# A minibinder against a bacterial tetratricopeptide repeat protein

The target was a bacterial tetratricopeptide repeat protein, or possibly one domain of it. Its binding site lay almost entirely on helices.

Target sequence: MTAMIQSFDWEGTLEVCNEMLRDDPDHLGALEMLAKAQWLGGHYKEVIHTTNHLLRLNPHEPGYRYTRGMAYLSMGQLRRSADDLRMAFAQSKNSAFRAQVSCALDAVELWLAEEPASVARYGELAGLGQNSGSMTSLRVH

Starting binder, 68 residues: MTEEELEKKLIEMLKKGESVESIIKVLDDFEEENGNVKDIYKVLIKILRKKPPKEYFLKVFIEFNFRF

In silico complex, binder last:
Amino acid sequence: MTAMIQSFDWEGTLEVCNEMLRDDPDHLGALEMLAKAQWLGGHYKEVIHTTNHLLRLNPHEPGYRYTRGMAYLSMGQLRRSADDLRMAFAQSKNSAFRAQVSCALDAVELWLAEEPASVARYGELAGLGQNSGSMTSLRVH
Amino acid sequence: MTEEELEKKLIEMLKKGESVESIIKVLDDFEEENGNVKDIYKVLIKILRKKPPKEYFLKVFIEFNFRF
Repeated sequence: MTAMIQSFDWEGTLEVCNEMLRDDPDHLGALEMLAKAQWLGGHYKEVIHTTNHLLRLNPHEPGYRYTRGMAYLSMGQLRRSADDLRMAFAQSKNSAFRAQVSCALDAVELWLAEEPASVARYGELAGLGQNSGSMTSLRVH
Repeated sequence: MTEEELEKKLIEMLKKGESVESIIKVLDDFEEENGNVKDIYKVLIKILRKKPPKEYFLKVFIEFNFRF
């Protein structure tokens, strides 16, 4: 638990993180703090970009998948959220984390079921069924 | 407070349009009293199946489920 939450200056934190990343673009601590600041500032697209970078550095870290999945959820990109949450669940053996992720995934799956084939709201690929896992093609060929 | 009492209270609060902050405090108090967050997860999913207002419940869900 960090003192930054109580008097958090996420804008100032963004500046410091970006300075550190100019010096070392792959600084894990700076990238993680950048993602936190972006999230607290409501910059969910930026959270996704930063977690993409983190995943290039550590592709099997389930926390990064979970974070990106929650950013996708906040943006209403339910299929992408579900894909990341499934991977986060599969990549972790931690019981508490798995329960947390499973709860989020259950919610996303229920919201997906409420959204019949109105795929335009989820971007151009959502209706093509190109995702691995449970999201199969909705097109009749 | 029991899971059944929590579910009823949360449904009432959602219907009244109570603030996200108020709802989170109820969840935090339940977790502190019971020491088991998995019971809260079960209640949240039960409520979701009753199709609460999506945007409102999404804020509650994200605020409780995902914390840095």

One side of the site included target Trp39, Tyr66, Thr67 and Met70. The other ran from Ala99 through Cys103 and Ala107 to Leu110 and Trp111, with Glu114 and Glu115 beyond. The binder met this surface with helix 3, helix 4 and a short C-terminal loop.

All structures and binding effects here were computed rather than measured, and could be mistaken. Each design was made from, and compared with, the best one so far, called the working design. Swaps always refer to the binder.

## The C-terminal loop and the start of helix 4

F66M was predicted to be strongly unfavorable for binding. Binder Phe66, in the loop after helix 4, had packed against target Trp39, Tyr66, Thr67 and Met70. With methionine, the binder could not be placed reliably. A flexible chain probably made a poor substitute for a flat ring among these aromatic neighbors.

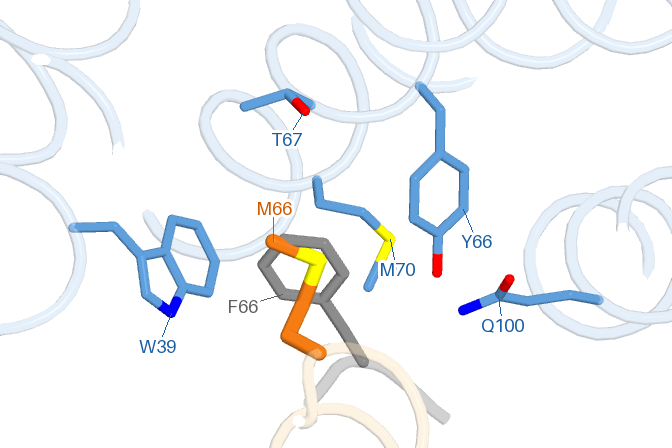
F66M beside target Trp39, Tyr66, Thr67 and Met70, with the old side chain in gray, the new one in orange and target residues in blue. These views use one predicted model apiece and draw its polar contacts as dashes; the discussion ignores those that don't recur across predictions.

For the K54S variant, the predicted strength of binding shrank sharply. Lys54, on binder helix 4, had lain against target Trp111 and formed a salt bridge with Glu115. The variant had no dependable binding mode. Serine is short and uncharged, so it presumably could replace neither interaction.

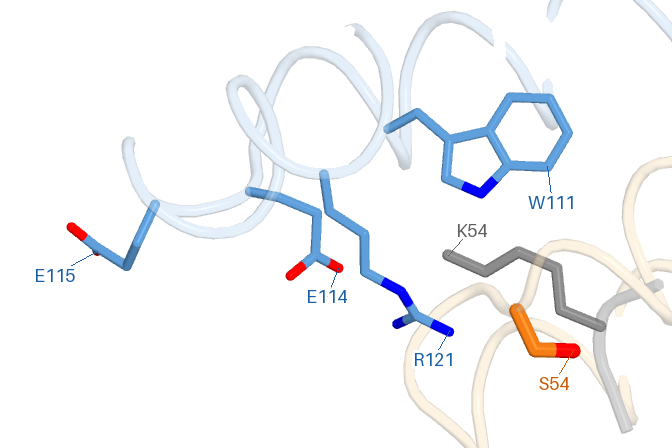
K54S with target Trp111, Glu114, Glu115 and Arg121.

F66L greatly destabilized the modelled complex. Where the binder's phenylalanine had met target Trp39, Tyr66, Thr67 and Met70, leucine left the docking uncertain. Like methionine, it kept the position hydrophobic, which suggested that ring shape mattered too.

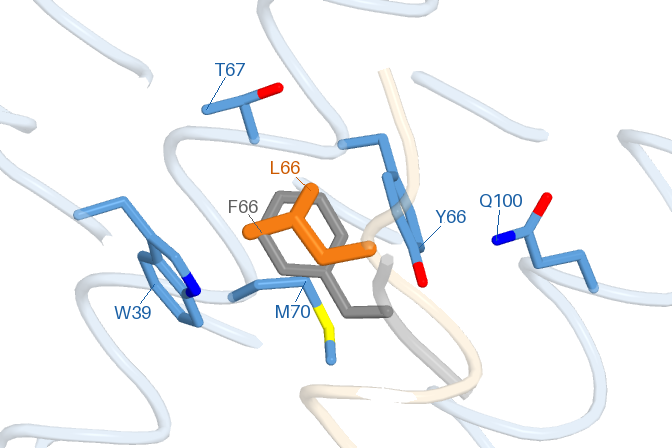
F66L with target Trp39, Tyr66, Thr67 and Met70.

F68Q gave a binder expected to be far looser than the working design. Phe68, the binder's terminal residue, had rested on target Lys36 and Trp39. No trustworthy complex emerged with glutamine, so its contacts could not be read and the cause of so large a drop remained unclear.

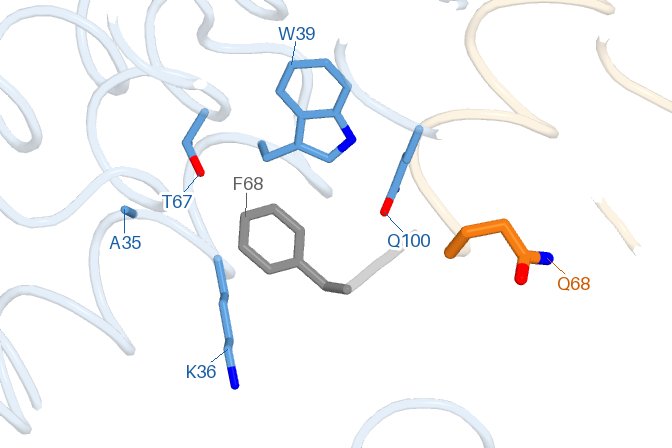
F68Q laid onto the earlier design's pose, with target Ala35, Lys36 and Trp39.

## Helix 3 and the C-terminal loop

For the L48V variant, the predicted affinity improved greatly. Leu48, on binder helix 3, had packed against target Ala107, Leu110 and Trp111. Valine kept Leu110 and Trp111 but no longer reached Ala107. The binder shifted, and its Ile62 gained contact with target Met70. A shorter side chain that was still nonpolar may have let both helices settle more closely. L48V became the working design.

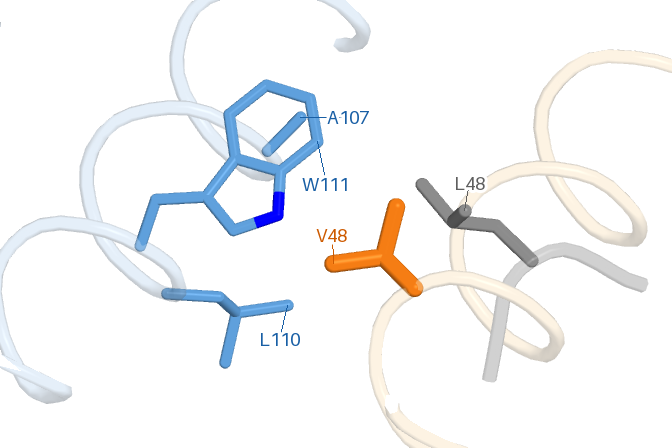
L48V with target Ala107, Leu110 and Trp111.

Against the target, F66M was computed to perform far worse than this new working design. Binder Phe66 now touched target Met135 as well as Trp39, Tyr66, Thr67 and Met70. Methionine again left the binder without a clear placement, so the gain on helix 3 had apparently not made the ring dispensable.

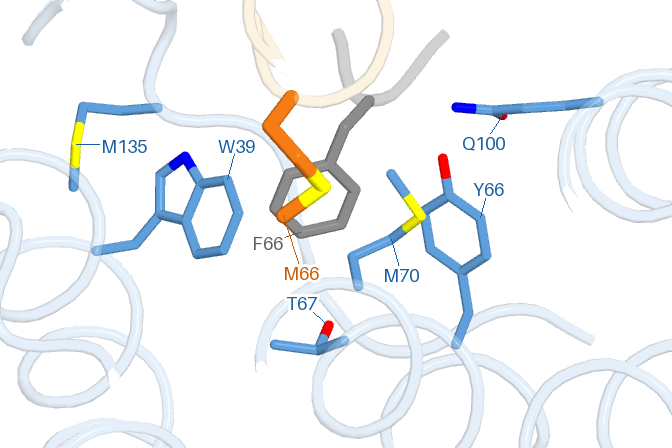
F66M with target Trp39, Tyr66, Thr67, Met70 and Met135.

R49D was highly unfavorable for predicted binding. Arg49, on binder helix 3, had packed against target Leu110, which aspartate only grazed. Arginine's long aliphatic stem can cover a leucine in a way that a short carboxylate cannot. Reversing the charge near the target's acidic Asp106 and Glu114 may have added to the cost.

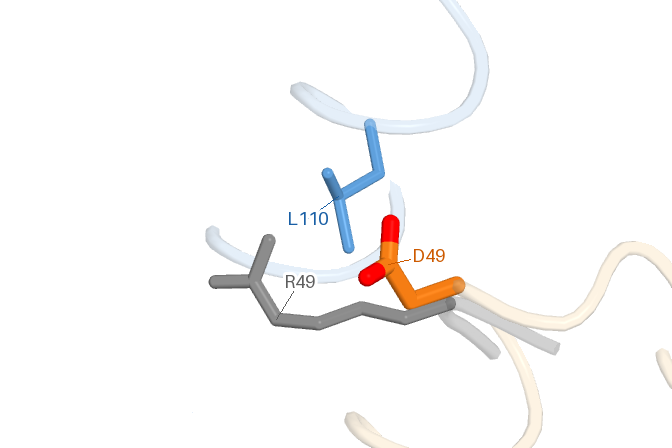
R49D with target Leu110.

With F66W, the computed strength of binding fell steeply. Tryptophan kept an aromatic side chain where binder Phe66 had met target Trp39, Tyr66, Thr67, Met70 and Met135, yet it yielded no convincing complex. Its double ring may have been too bulky for the space. Taken with the methionine and leucine results, this pointed to a pocket selective for both size and shape.

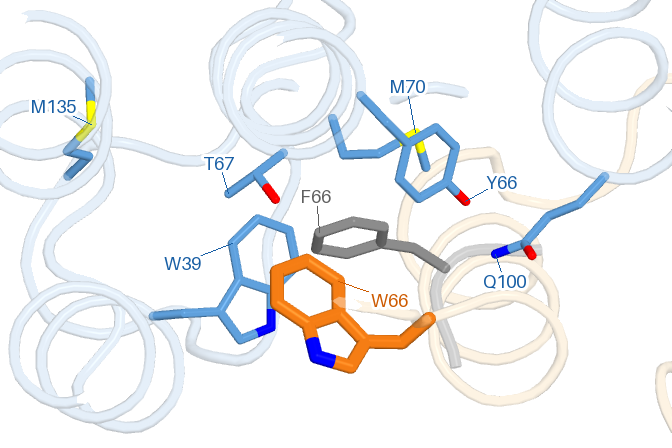
F66W with target Trp39, Tyr66, Thr67, Met70 and Met135.

V48D was predicted to destabilize the complex severely. Binder Val48 had packed on target Leu110 and Trp111, whereas aspartate hydrogen-bonded to Trp111. The binder moved: its Ile45 reached target Leu110, and its Arg49 formed a salt bridge with Glu114. Farther up the helix, binder Lys38 lost target Ala99, and binder Tyr41 lost Ala99 and Gln100. The new polar bonds seemingly did not repay the lost packing and the cost of putting a charge on a hydrophobic patch.

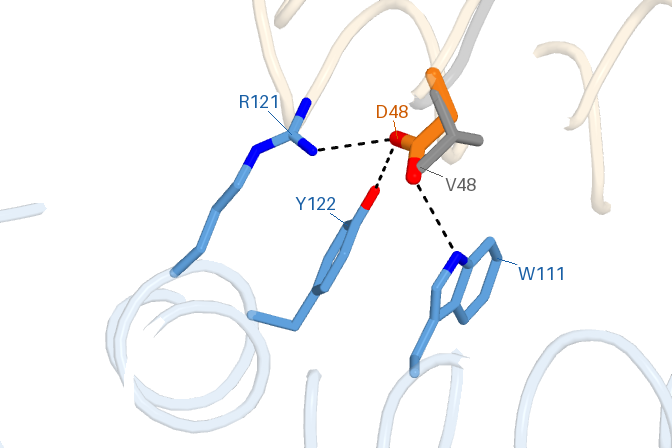
V48D with target Trp111, Arg121 and Tyr122, the old binder laid onto the new pose.

F68K left the binder likely to be much looser than the working design. In that design's model, the terminal Phe68 had no consistent partner on the target, and with lysine the whole binding mode became uncertain. The contacts did not explain this loss. A positive charge close to target Lys36 was one possible cause, though no structure confirmed it.

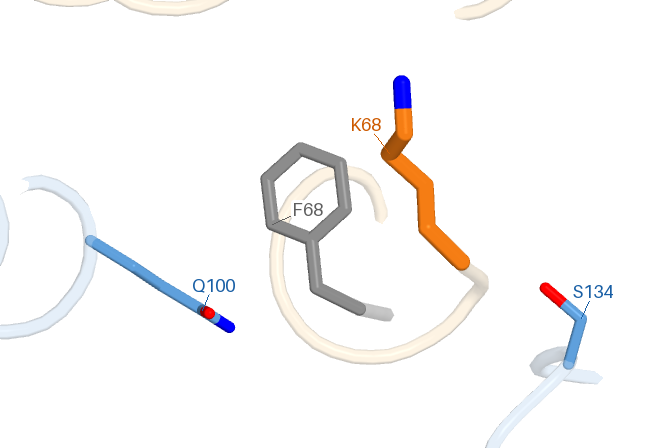
F68K laid onto the earlier design's pose, with target Gln100 and Ser134.

## The faces of helices 3 and 4

For the F61Y variant, the modelled affinity declined markedly. Phe61, in the middle of binder helix 4, had lain across target Cys103, Ala104, Ala107 and Trp111. Tyrosine kept Cys103 and Ala104 but traded the other two for Met70, and it hydrogen-bonded to target Tyr66 and the backbone of Gln100.

The binder shifted with it. Its Lys38, Leu44 and Val48 picked up target Ser95, Cys103 and Ala107, respectively, while its Ile45 lost Ala107, Val48 lost Leu110 and Leu58 lost Trp111. The added hydroxyl may have drawn the ring toward polar partners, loosening the hydrophobic packing around target Leu110 and Trp111.

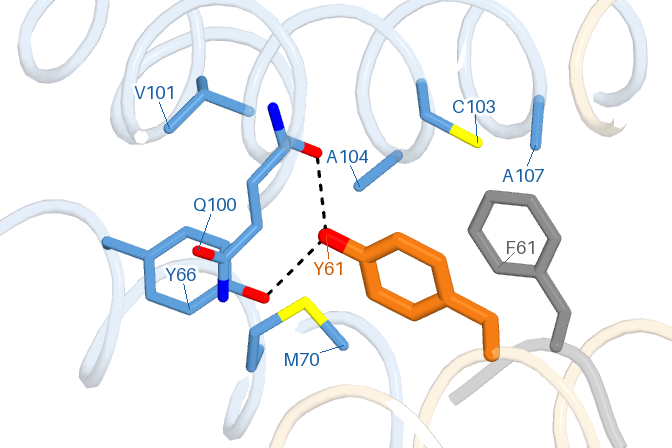
F61Y with target Tyr66, Met70, Gln100, Cys103, Ala104 and Ala107.

Y41W performed far worse than the working design in the prediction. Tyr41, on binder helix 3, had covered target Ala99, Gln100 and Cys103. With tryptophan, no reliable arrangement of the two proteins was found. The wider ring may not have fitted against this stretch of target helix without pushing the binder away.

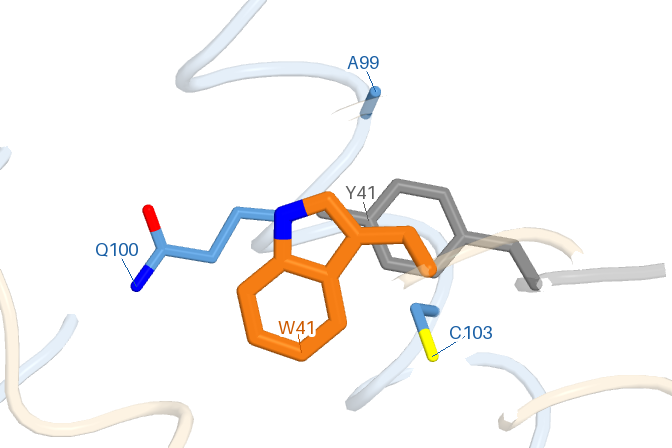
Y41W with target Ala99, Gln100 and Cys103.

L58R was favorable for predicted binding. Leu58, on binder helix 4, had packed against target Leu73 and Trp111. Arginine kept Trp111 and reached Leu78 in place of Leu73, while binder Lys54 gained contact with target Glu114. Arginine's stem can pack much like a hydrophobic side chain, and its positive tip can sit well beside a tryptophan ring or near acidic residues. Either property could have helped, although Arg58 showed no salt bridge of its own. The swap was carried forward alongside L48V as the working design.

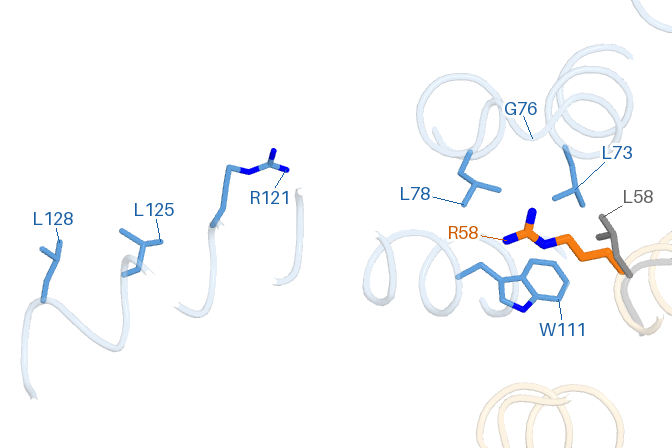
L58R with target Leu73, Gly76, Leu78 and Trp111.

For the N65F variant, the expected strength of binding shrank. Asn65, at the end of binder helix 4, had used its side chain to hydrogen-bond to target Tyr66 and the backbone of Gln100, and had also touched Met70. Phenylalanine preserved the bonds from the binder's backbone to Tyr66 and Gln100, and it packed on Gln100 and Cys103. It lost the side-chain bonds and the Met70 contact, however. The surviving backbone bonds may explain why the decline was plain rather than drastic.

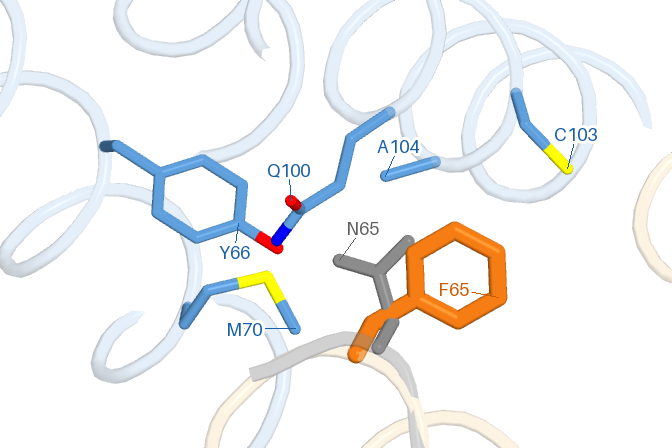
N65F with target Tyr66, Met70, Gln100, Cys103 and Ala104.

## The C-terminal loop and the neighboring helices

F68M left the stability of the modelled complex essentially unchanged. In the current working design, binder Phe68 once more rested on target Lys36 and Trp39, and methionine touched the same pair. A flexible nonpolar chain appeared sufficient at this terminal position, in contrast to binder position 66. With no gain, the working design kept its phenylalanine.

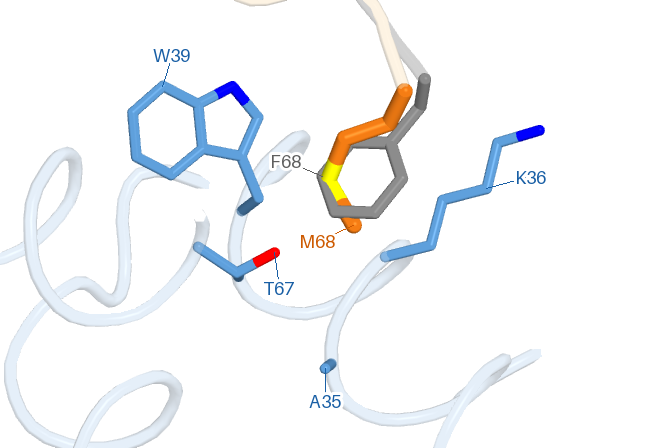
F68M with target Ala35, Lys36, Trp39 and Thr67.

F68T gave a binder predicted to be on par with the working design. Threonine gave up the contacts with target Lys36 and Trp39 and merely brushed Gln100. Those contacts therefore seemed to contribute little here, and their loss alone was an unlikely explanation for the earlier glutamine and lysine results. Both of those swaps had been made before L58R, so the comparison was indirect. The threonine was not carried forward.

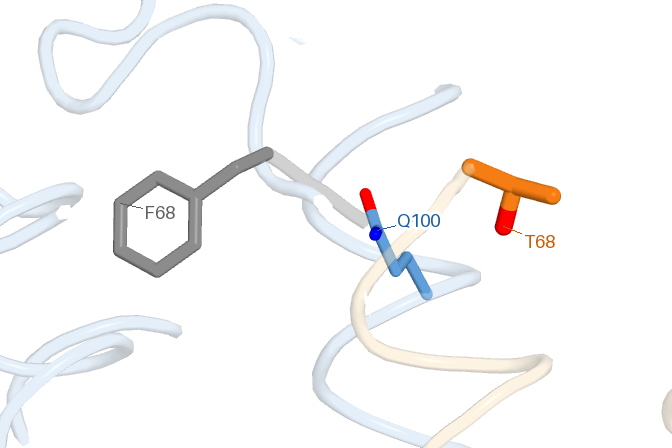
F68T with target Gln100, the old binder laid onto the new pose.

For F66L, now combined with L48V and L58R, the computed affinity declined sharply. Binder Phe66 had still been seated among target Trp39, Tyr66, Thr67 and Met70, and leucine again left the complex poorly defined. The apparent need for phenylalanine had persisted through both changes to the helices.

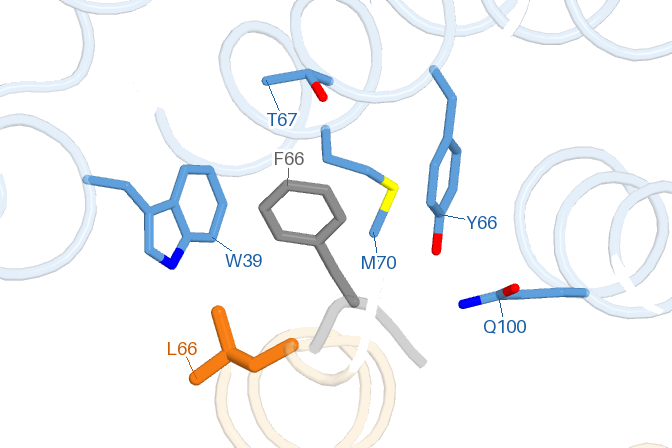
F66L laid onto the earlier design's pose, with target Trp39, Tyr66, Thr67 and Met70.

Against the target, Y41Q was predicted to perform much worse than the working design. Of binder Tyr41's partners, target Ala99, Gln100 and Cys103, glutamine retained only Cys103. The effect spread to helix 4, where the side chain of binder Asn65 lost its hydrogen bonds to target Tyr66 and the Gln100 backbone. The tyrosine ring may have helped hold that neighboring polar network in place. With tryptophan also disfavored, the position seemed to suit a single flat ring.

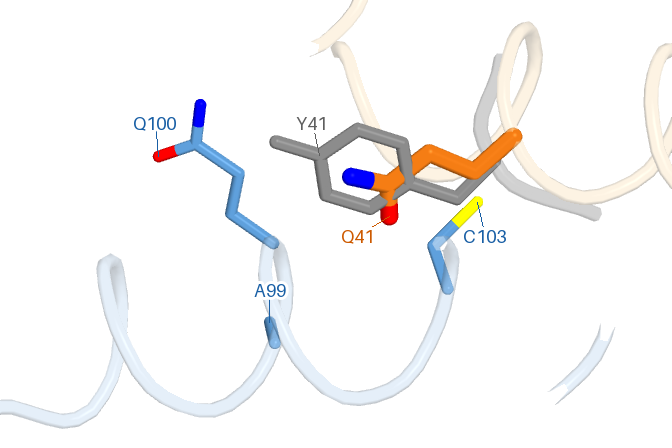
Y41Q with target Ala99, Gln100 and Cys103.

R58E was strongly unfavorable for modelled binding. Binder Arg58 had packed on target Leu78 and Trp111, and glutamate left no credible docked structure. Neutral leucine had been workable here and positive arginine better, so the negative charge was the likely problem. It may have been repelled by target Glu114 and Glu115 while covering the hydrophobic surface poorly.

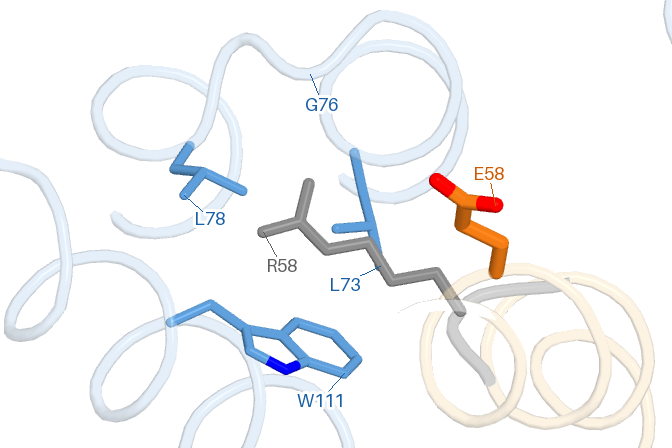
R58E laid onto the earlier design's pose, with target Leu73, Gly76, Leu78 and Trp111.

## The interface as a whole

The best design overall was L48V/L58R. It was predicted to bind far better than the starting binder, and its interface was modelled with confidence.

Final binder: MTEEELEKKLIEMLKKGESVESIIKVLDDFEEENGNVKDIYKVLIKIVRKKPPKEYFRKVFIEFNFRF

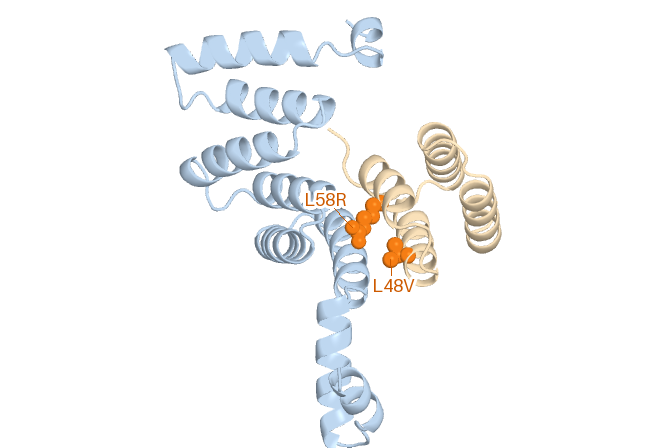
The whole final complex, with the target in pale blue, the binder in pale orange and the side chains that differ from the start as orange spheres.

The predictions favored a nonpolar core built on single aromatic rings. Binder Phe66, against target Trp39, Tyr66, Thr67 and Met70, accepted none of methionine, leucine or tryptophan. Binder Phe61 suited the patch of target Cys103, Ala104, Ala107 and Trp111 better without a hydroxyl. Over target Ala99, Gln100 and Cys103, binder Tyr41 was preferred to both tryptophan and glutamine. Binder Ile45 and Ile62 added to this core but were never varied.

Against target Leu110 and Trp111, the predictions favored a compact hydrophobic residue at binder position 48, with valine well ahead of leucine and aspartate. Around it they favored long, positive side chains: binder Arg49 on target Leu110, Lys54 in a salt bridge with Glu114, and Arg58 on Leu78 and Trp111. At binder position 65 they preferred asparagine, with its hydrogen bonds to target Tyr66 and Gln100, to phenylalanine. Binder position 68 tolerated methionine or threonine in the final design, although glutamine and lysine had fared poorly in earlier ones.

The predictions argued against acidic residues at binder positions 48, 49 and 58, against trimming Lys54 to serine, and against enlarging or removing the core rings. They also disfavored new hydrogen bonds that came at the expense of established hydrophobic packing.